Designing an antibody against ribosomal protein bS6

A tyrosine stands out from a helix of bS6, a protein of the small ribosomal subunit, with acidic and basic side chains around it. That helix and the loop after it form the site for the antibody Fv studied here. Every structure and outcome below is computed from models of the complex, and none is measured.

Target sequence: MTVKSYDIVIVLDPRLTENNLKDLITKSKKVISSMGGEILTEDNWGLKKLAHPIKNNRDGFYYFIKSRLDVEKIDEIKYNIRVMEGILRISIIKSNVEVVK

Starting design: VH: DVQLQESGPSLVKPSQTLSLTCSVTGDSITSGNWSWIRKFPGNRLEYMGYVNPSGSTVYNPSLKSRISITRDTSKNQYYLDLNSVTTEDTATYYCANLQRNYWGQGTLVTVSA VL: DIVLTQSPATLSVTPGNSVSLSCRASQSVERMLHWYQQKSHESPRLLIKYARTLESGIPSRFSGSGSGTDFTLSINSVETEDFGMYFCQQRESDPPTFGGGTKLEIK

Predicted complex (target, then binder):
Amino acid sequence: MTVKSYDIVIVLDPRLTENNLKDLITKSKKVISSMGGEILTEDNWGLKKLAHPIKNNRDGFYYFIKSRLDVEKIDEIKYNIRVMEGILRISIIKSNVEVVK
Amino acid sequence: DVQLQESGPSLVKPSQTLSLTCSVTGDSITSGNWSWIRKFPGNRLEYMGYVNPSGSTVYNPSLKSRISITRDTSKNQYYLDLNSVTTEDTATYYCANLQRNYWGQGTLVTVSA
Amino acid sequence: DIVLTQSPATLSVTPGNSVSLSCRASQSVERMLHWYQQKSHESPRLLIKYARTLESGIPSRFSGSGSGTDFTLSINSVETEDFGMYFCQQRESDPPTFGGGTKLEIK
Repeated sequence: MTVKSYDIVIVLDPRLTENNLKDLITKSKKVISSMGGEILTEDNWGLKKLAHPIKNNRDGFYYFIKSRLDVEKIDEIKYNIRVMEGILRISIIKSNVEVVK
Repeated sequence: DVQLQESGPSLVKPSQTLSLTCSVTGDSITSGNWSWIRKFPGNRLEYMGYVNPSGSTVYNPSLKSRISITRDTSKNQYYLDLNSVTTEDTATYYCANLQRNYWGQGTLVTVSA
Repeated sequence: DIVLTQSPATLSVTPGNSVSLSCRASQSVERMLHWYQQKSHESPRLLIKYARTLESGIPSRFSGSGSGTDFTLSINSVETEDFGMYFCQQRESDPPTFGGGTKLEIK
């Protein structure tokens, strides 16, 4: 089992209510922890313009998580978060890499 | 101990609506995405669509509004309706949850005059 | 739609020998590529998830490799229970799509 530190950027649908956004972030963190991830830091980056529209949204709500992850679970974590309704994008990159696209 | 079971008619006439039920036990259909997948004669598999936790659906564009996936959360069942079938819709139909690796046994539906 | 091309269509093998099955994607699917076995009258059985991760309960003689567009399923020392159909599936782009399959049969 190989565990390394990763930067996770989740882009959420800005049309969702504040409570729905909070719920999605909570569910995303639960996916991470249920697969052995250890959340180190997190930061609300807020609304940002998208370089290209996603599902007719020109903006996205950006949420940052730094977490230790089992390298063999990364693809499953990414998939299980990406398929949730309201998630526009998820990026998982080793912590020495840019977090926003 | 999660089980998915397809049910419905095994023979449907052309131009009719093919209607199937997936009964789920051991997990809630309000959690995750619940799919229909079919296998044609000749071993070609086709992903048809899914219903998500909010009850919204996503369909394979190739099925062009002929498809409807609905659910009844009180019975923990979800459904497939495929309108205006032809003999090319003859296939084994599976209900599935790809996130959790759940598959039903499959049910063969033959479309024949 | 992402097209997955599997080769060969049929592979004849004597039990005890090792084989490799190929899956090629029309565009990159990263590691969102899965391998299923399907025997007659059974549901698909997940063998390998995310290109390389062995599903729980699957014998270690199965392994997967690849990323992007070229993927391989390997079976070391084929056993008689391994005969049947093998399909790859991508989940990178909607809709998920399947390869046309490889039939593994006894020589």

Numbering is sequential along each chain. Antibody residues carry VH or VL, and all others belong to the target. At the start, VL Tyr50 lies against Asp75, Glu76 and Tyr79, while VL Glu30, VL Arg31, VL Lys49 and VL Glu92 form salt bridges with Lys78, Asp75, Glu76 and Arg82, respectively. VH reaches Val83 and Glu85. Each round is compared with the baseline, the best design so far.

Round 1. What happens on changing VH serine 54 to tyrosine, in CDR-H2?

Result: The variant is predicted to bind far more weakly, so serine stays. Its small hydroxyl group hydrogen-bonds to Glu85, whereas the tyrosine version cannot be placed reliably on the target. The ring probably carries its hydroxyl too far out to keep that bond.

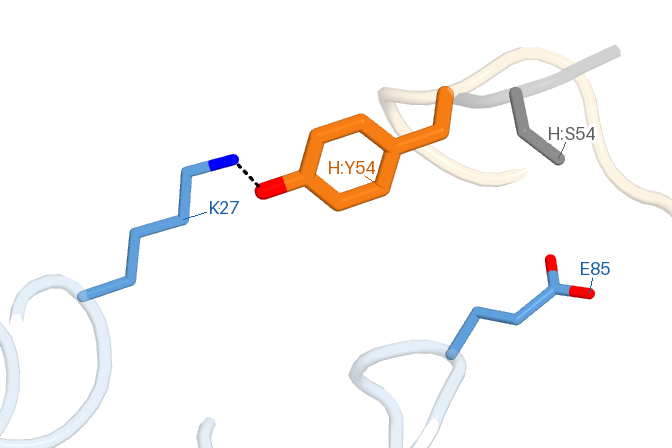
VH serine 54 to tyrosine near Lys27 and Glu85, with the old side chain gray, the new one orange and target residues blue. Here and below, any dashes link polar atoms that lie close in one sampled model; some don't hold up in repeat predictions, and the text doesn't count them.

Round 2. What about VL threonine 53 to lysine, in CDR-L2?

Result: This design is predicted to bind more tightly and becomes the baseline. Threonine only grazes Glu72, and lysine sits near Lys73, another positive charge. Elsewhere, VH Gln99 gains a hydrogen bond to Asn80, while VL Lys49 loses its salt bridge to Glu76. The nearby acids may welcome a lysine, but its own contacts do not explain the gain.

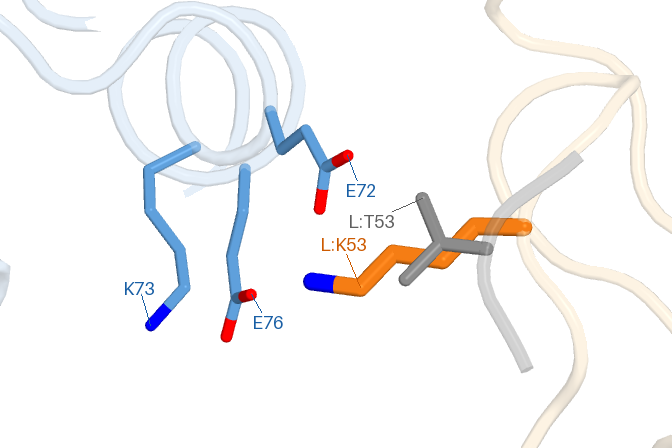
VL threonine 53 to lysine, with target Glu72, Lys73 and Glu76.

Round 3. How do VH asparagine 52 to aspartate, VH asparagine 101 to aspartate and VL lysine 53 to arginine fare together?

Result: Predicted binding is much weaker, and none is kept. In the baseline, VH Asn52 of CDR-H2 hydrogen-bonds to Glu85, VH Asn101 of CDR-H3 has no consistent partner, and VL Lys53 neighbors Lys73. The variant has no dependable placement. Repulsion between VH Asp52 and Glu85 is plausible, though this round cannot separate the substitutions.

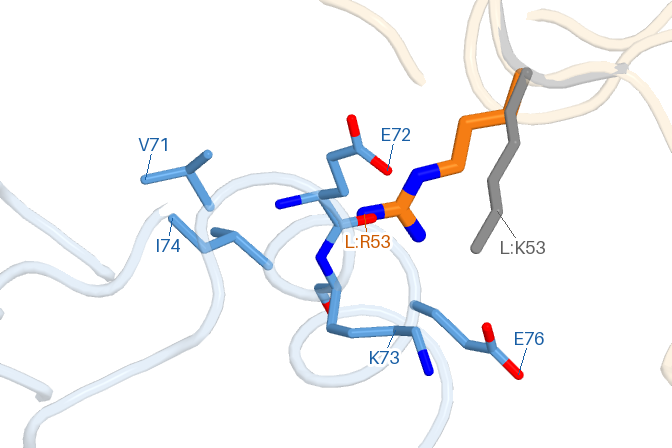
VL lysine 53 to arginine, overlaid on the baseline pose near target Glu72, Lys73 and Glu76.

Round 4. What follows from VL tyrosine 50 to lysine, VL lysine 53 to glutamate and VL arginine 91 to glutamine?

Result: The combination is predicted to bind far more weakly and is dropped. It removes the CDR-L2 ring covering Asp75, Glu76 and Tyr79, replaces the CDR-L3 arginine that meets Tyr79 and Arg82, and reverses the charge beside Lys73. No convincing complex emerges. Lost packing around Tyr79 may contribute, but no single substitution can be blamed.

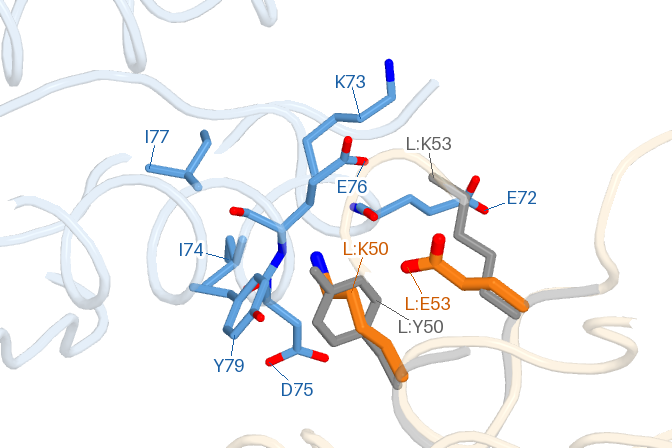
VL tyrosine 50 to lysine and VL lysine 53 to glutamate, overlaid on the baseline pose near target Glu72, Lys73, Asp75, Glu76 and Tyr79.

Round 5. What does VL methionine 32 to glutamate do in CDR-L1?

Result: Modelled binding weakens sharply, and methionine remains. It rests against Asp75 and Lys78, while the glutamate variant finds no settled position. Glutamate could in principle pair with Lys78, but crowding a negative charge against Asp75 probably costs more.

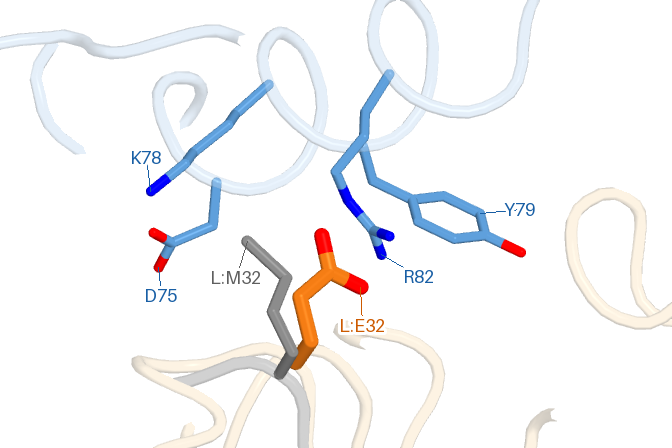
VL methionine 32 to glutamate, overlaid on the baseline pose among target Asp75, Lys78, Tyr79 and Arg82.

Round 6. How does VH leucine 98 to methionine, in CDR-H3, compare?

Result: It is predicted to bind more weakly, so leucine is retained. Both hydrophobic side chains just brush Tyr79, and the contacts leave the difference unexplained.

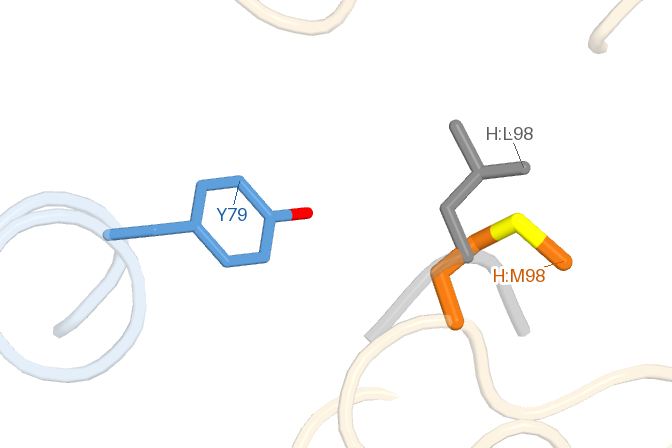
VH leucine 98 to methionine beside target Tyr79.

Round 7. What is the effect of VL glutamate 92 to tyrosine, in CDR-L3?

Result: The variant is predicted to bind much more weakly, and the baseline stands. VL Glu92 hydrogen-bonds to Arg82 through its own backbone, while the tyrosine variant's contacts are too uncertain to read. Since tyrosine has the same backbone, that bond alone does not explain the loss.

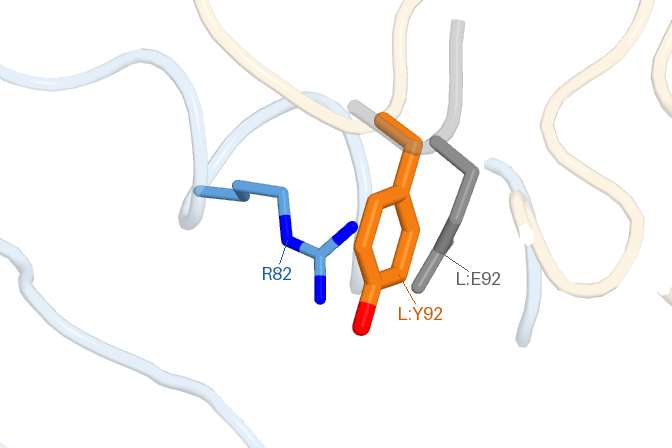
VL glutamate 92 to tyrosine beside target Arg82.

Round 8. And VH serine 56 to tyrosine, in CDR-H2?

Result: Predicted binding falls steeply, so serine stays. It makes only glancing contact with Glu85, yet replacing it leaves the antibody without a clear placement. There may be too little room here for a ring.

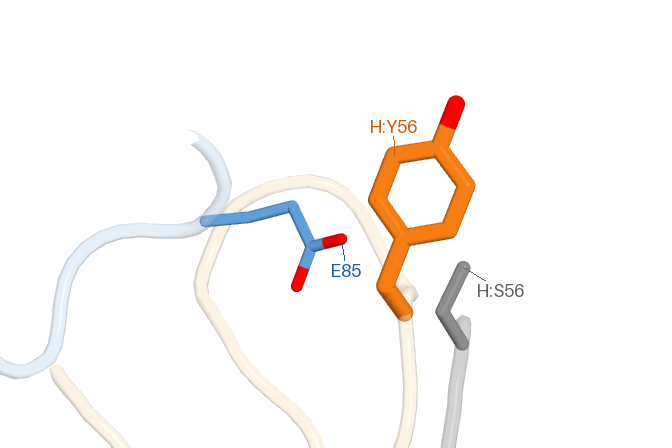
VH serine 56 to tyrosine beside target Glu85.

Round 9. What comes of VL arginine 91 to methionine?

Result: This design is predicted to bind far more weakly and is set aside. Both residues lie against Tyr79 and use their backbone to hydrogen-bond to Arg82, so the contacts do not account for the drop. Arginine's charge or flat guanidinium group may supply something methionine lacks.

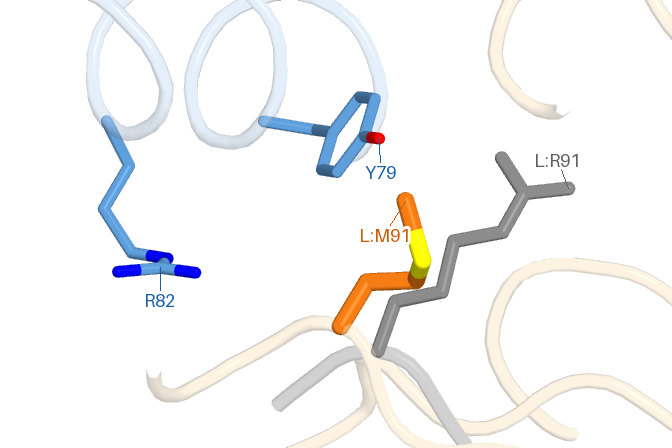
VL arginine 91 to methionine, with target Tyr79 and Arg82.

Round 10. What if VL methionine 32 to tyrosine, VL lysine 53 to glutamine and VL glutamate 92 to aspartate are combined?

Result: Much weaker binding is predicted, and all three are discarded. The original residues sit by Asp75 and Lys78, by Lys73, and by Arg82, respectively, and the variant gives no trustworthy arrangement. A rigid ring may fit poorly where flexible methionine lies, although that substitution is not isolated.

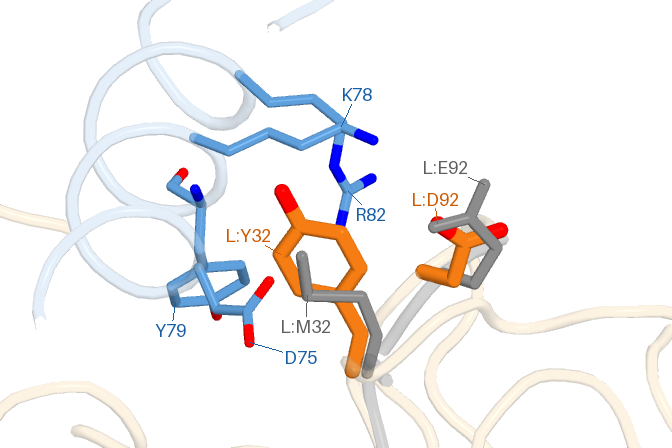
VL methionine 32 to tyrosine and VL glutamate 92 to aspartate, overlaid on the baseline pose near target Asp75, Lys78, Tyr79 and Arg82.

Round 11. What does VH asparagine 52 to aspartate do alone?

Result: The antibody is predicted to bind far more weakly, leaving the baseline unchanged. Asparagine can donate a hydrogen bond to Glu85, whereas aspartate lacks that donor and probably repels the acid. The modelled complex is again unreliable, and this substitution could suffice to explain round 3.

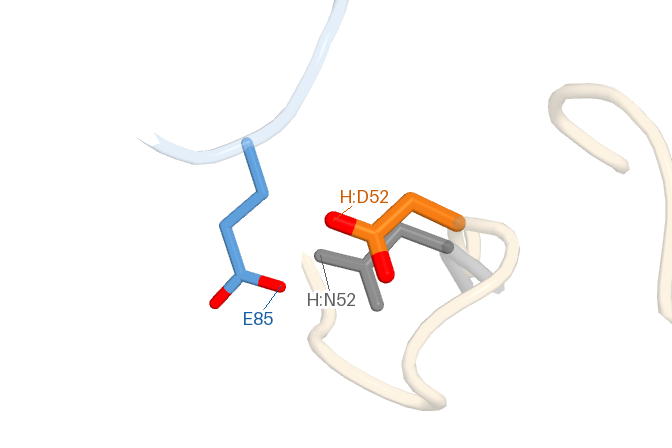
VH asparagine 52 to aspartate, overlaid on the baseline pose beside target Glu85.

Round 12. How does VL tyrosine 50 to aspartate fare?

Result: Computed binding is far weaker, so tyrosine is kept. Its broad ring spans Asp75, Glu76 and Tyr79, while the aspartate version has no well-defined position. A short acid likely both loses that packing and repels the target's two acids.

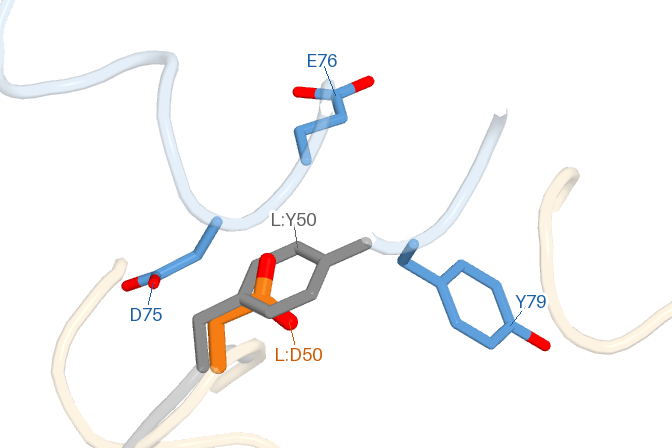
VL tyrosine 50 to aspartate, overlaid on the baseline pose near target Asp75, Glu76 and Tyr79.

Round 13. What follows from VH asparagine 52 to tyrosine, VL lysine 53 to glutamine and VL glutamate 92 to tyrosine?

Result: The combination is predicted to bind more tightly, and all three enter the baseline. VH Tyr52 lies against Glu85 in place of the old hydrogen bond. VL Gln53 removes the like-charge pairing with Lys73 and hydrogen-bonds to the backbone of Glu72. VL Tyr92 keeps its backbone bond to Arg82. In CDR-H1, VH Asn33 gains a hydrogen bond to the backbone of Val83. No one substitution can take the credit, and the contrast with round 7 suggests that the effect of VL Tyr92 depends on its companions.

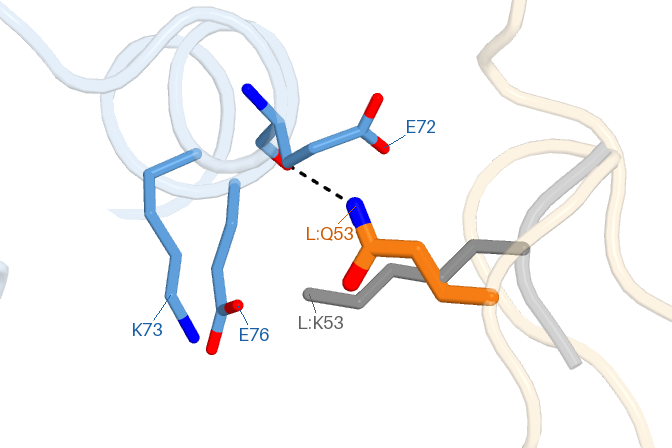
VL lysine 53 to glutamine, with target Glu72, Lys73 and Glu76.

Round 14. What about VL glutamine 53 to lysine in this setting?

Result: With lysine restored, the design is predicted to bind more tightly and becomes the baseline. Lysine keeps the bond to the Glu72 backbone, though it again lies close to Lys73. Attraction to Glu72 and Glu76 may outweigh that repulsion, which would also fit round 2. The gain in round 13 therefore seems to come from something other than glutamine.

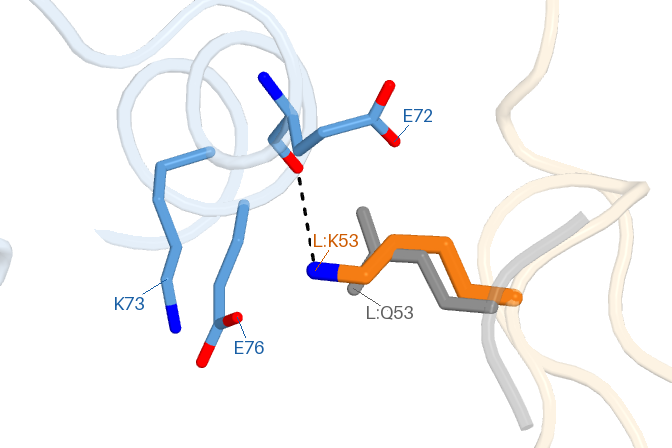
VL glutamine 53 to lysine, with target Glu72, Lys73 and Glu76.

Round 15. What happens with VH serine 54 to lysine?

Result: Predicted binding is about the same, and serine stays. Its hydrogen bond to Glu85 gives way to light contacts with Asn20 and Glu85. A flexible, positive side chain may make up for the lost bond through charge attraction, as the tyrosine of round 1 cannot.

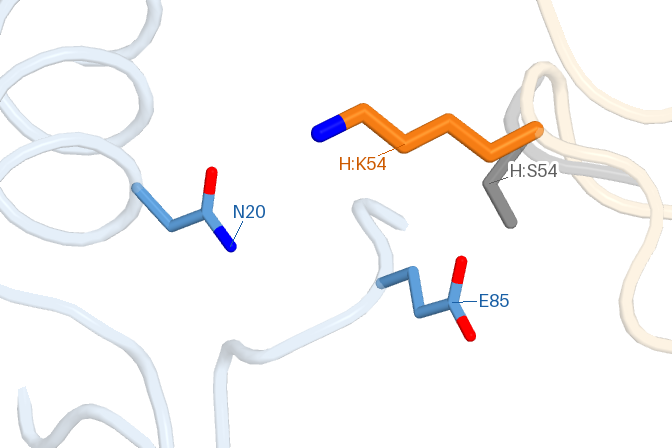
VH serine 54 to lysine, with target Asn20 and Glu85.

Round 16. How do VH asparagine 33 to isoleucine, VH tyrosine 52 to valine and VH glutamine 99 to tyrosine work out together?

Result: The variant is predicted to bind much more weakly and is dropped. In the baseline, VH Asn33 bonds to the Val83 backbone, VH Tyr52 leans on Glu85, and VH Gln99 of CDR-H3 touches Tyr79 and Val83 while bonding to Asn80. The variant cannot be positioned with confidence. Losing two amides and a ring probably disrupts this network, but each substitution's share is unknown.

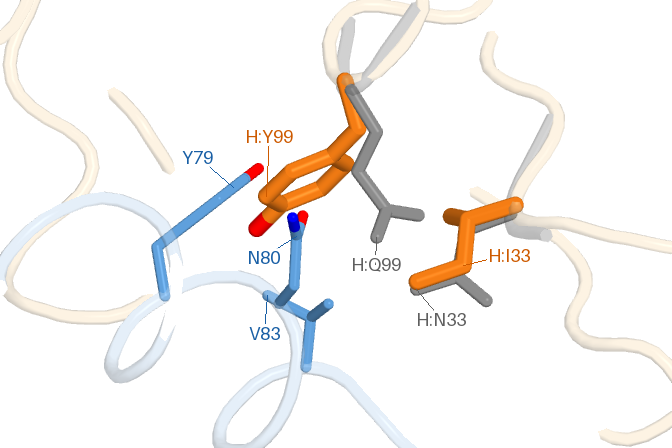
VH glutamine 99 to tyrosine and VH asparagine 33 to isoleucine, overlaid on the baseline pose near target Tyr79, Asn80 and Val83.

The best design is that of round 14, which differs from the start by VH Tyr52, VL Lys53 and VL Tyr92. It is predicted to bind far more tightly than the starting antibody, with a confidently modelled interface.

Final design: VH: DVQLQESGPSLVKPSQTLSLTCSVTGDSITSGNWSWIRKFPGNRLEYMGYVYPSGSTVYNPSLKSRISITRDTSKNQYYLDLNSVTTEDTATYYCANLQRNYWGQGTLVTVSA VL: DIVLTQSPATLSVTPGNSVSLSCRASQSVERMLHWYQQKSHESPRLLIKYARKLESGIPSRFSGSGSGTDFTLSINSVETEDFGMYFCQQRYSDPPTFGGGTKLEIK

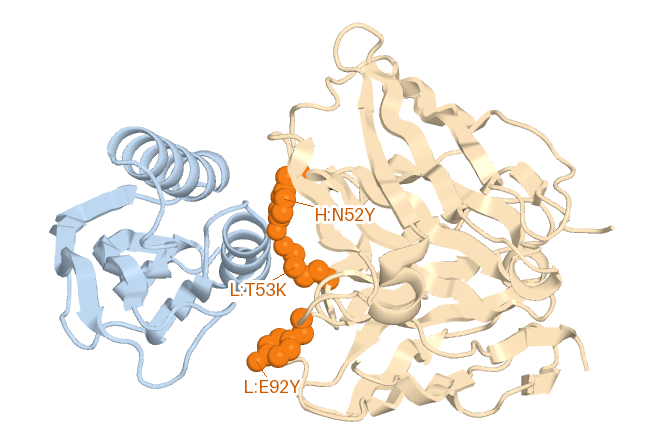
The whole final complex, with the target pale blue, the antibody pale orange and side chains that differ from the start as orange spheres.

What does this target want from a binder? Around Tyr79, the predictions favor an aromatic VL Tyr50, a flexible, uncharged VL Met32 and arginine at VL 91, with VH Gln99 adding an amide for Asn80. Opposite charges meet along the helix: VL Glu30 with Lys78, VL Arg31 with Asp75 and VL Arg52 with Glu72. Lysine is favored over threonine or glutamine at VL 53, despite Lys73. Toward the loop, VH Asn33 bonds to the Val83 backbone, while Glu85 is held by the ring of VH Tyr52 and the small hydroxyls of VH Ser54 and VH Ser56. Lysine is tolerated at VH 54.

The predictions disfavor acids facing acids at VH 52, VL 32 and VL 50, tyrosine at VH 54 or VH 56, and methionine at VH 98 or VL 91. They support tyrosine at VL 92 only in designs that also carry VH Tyr52.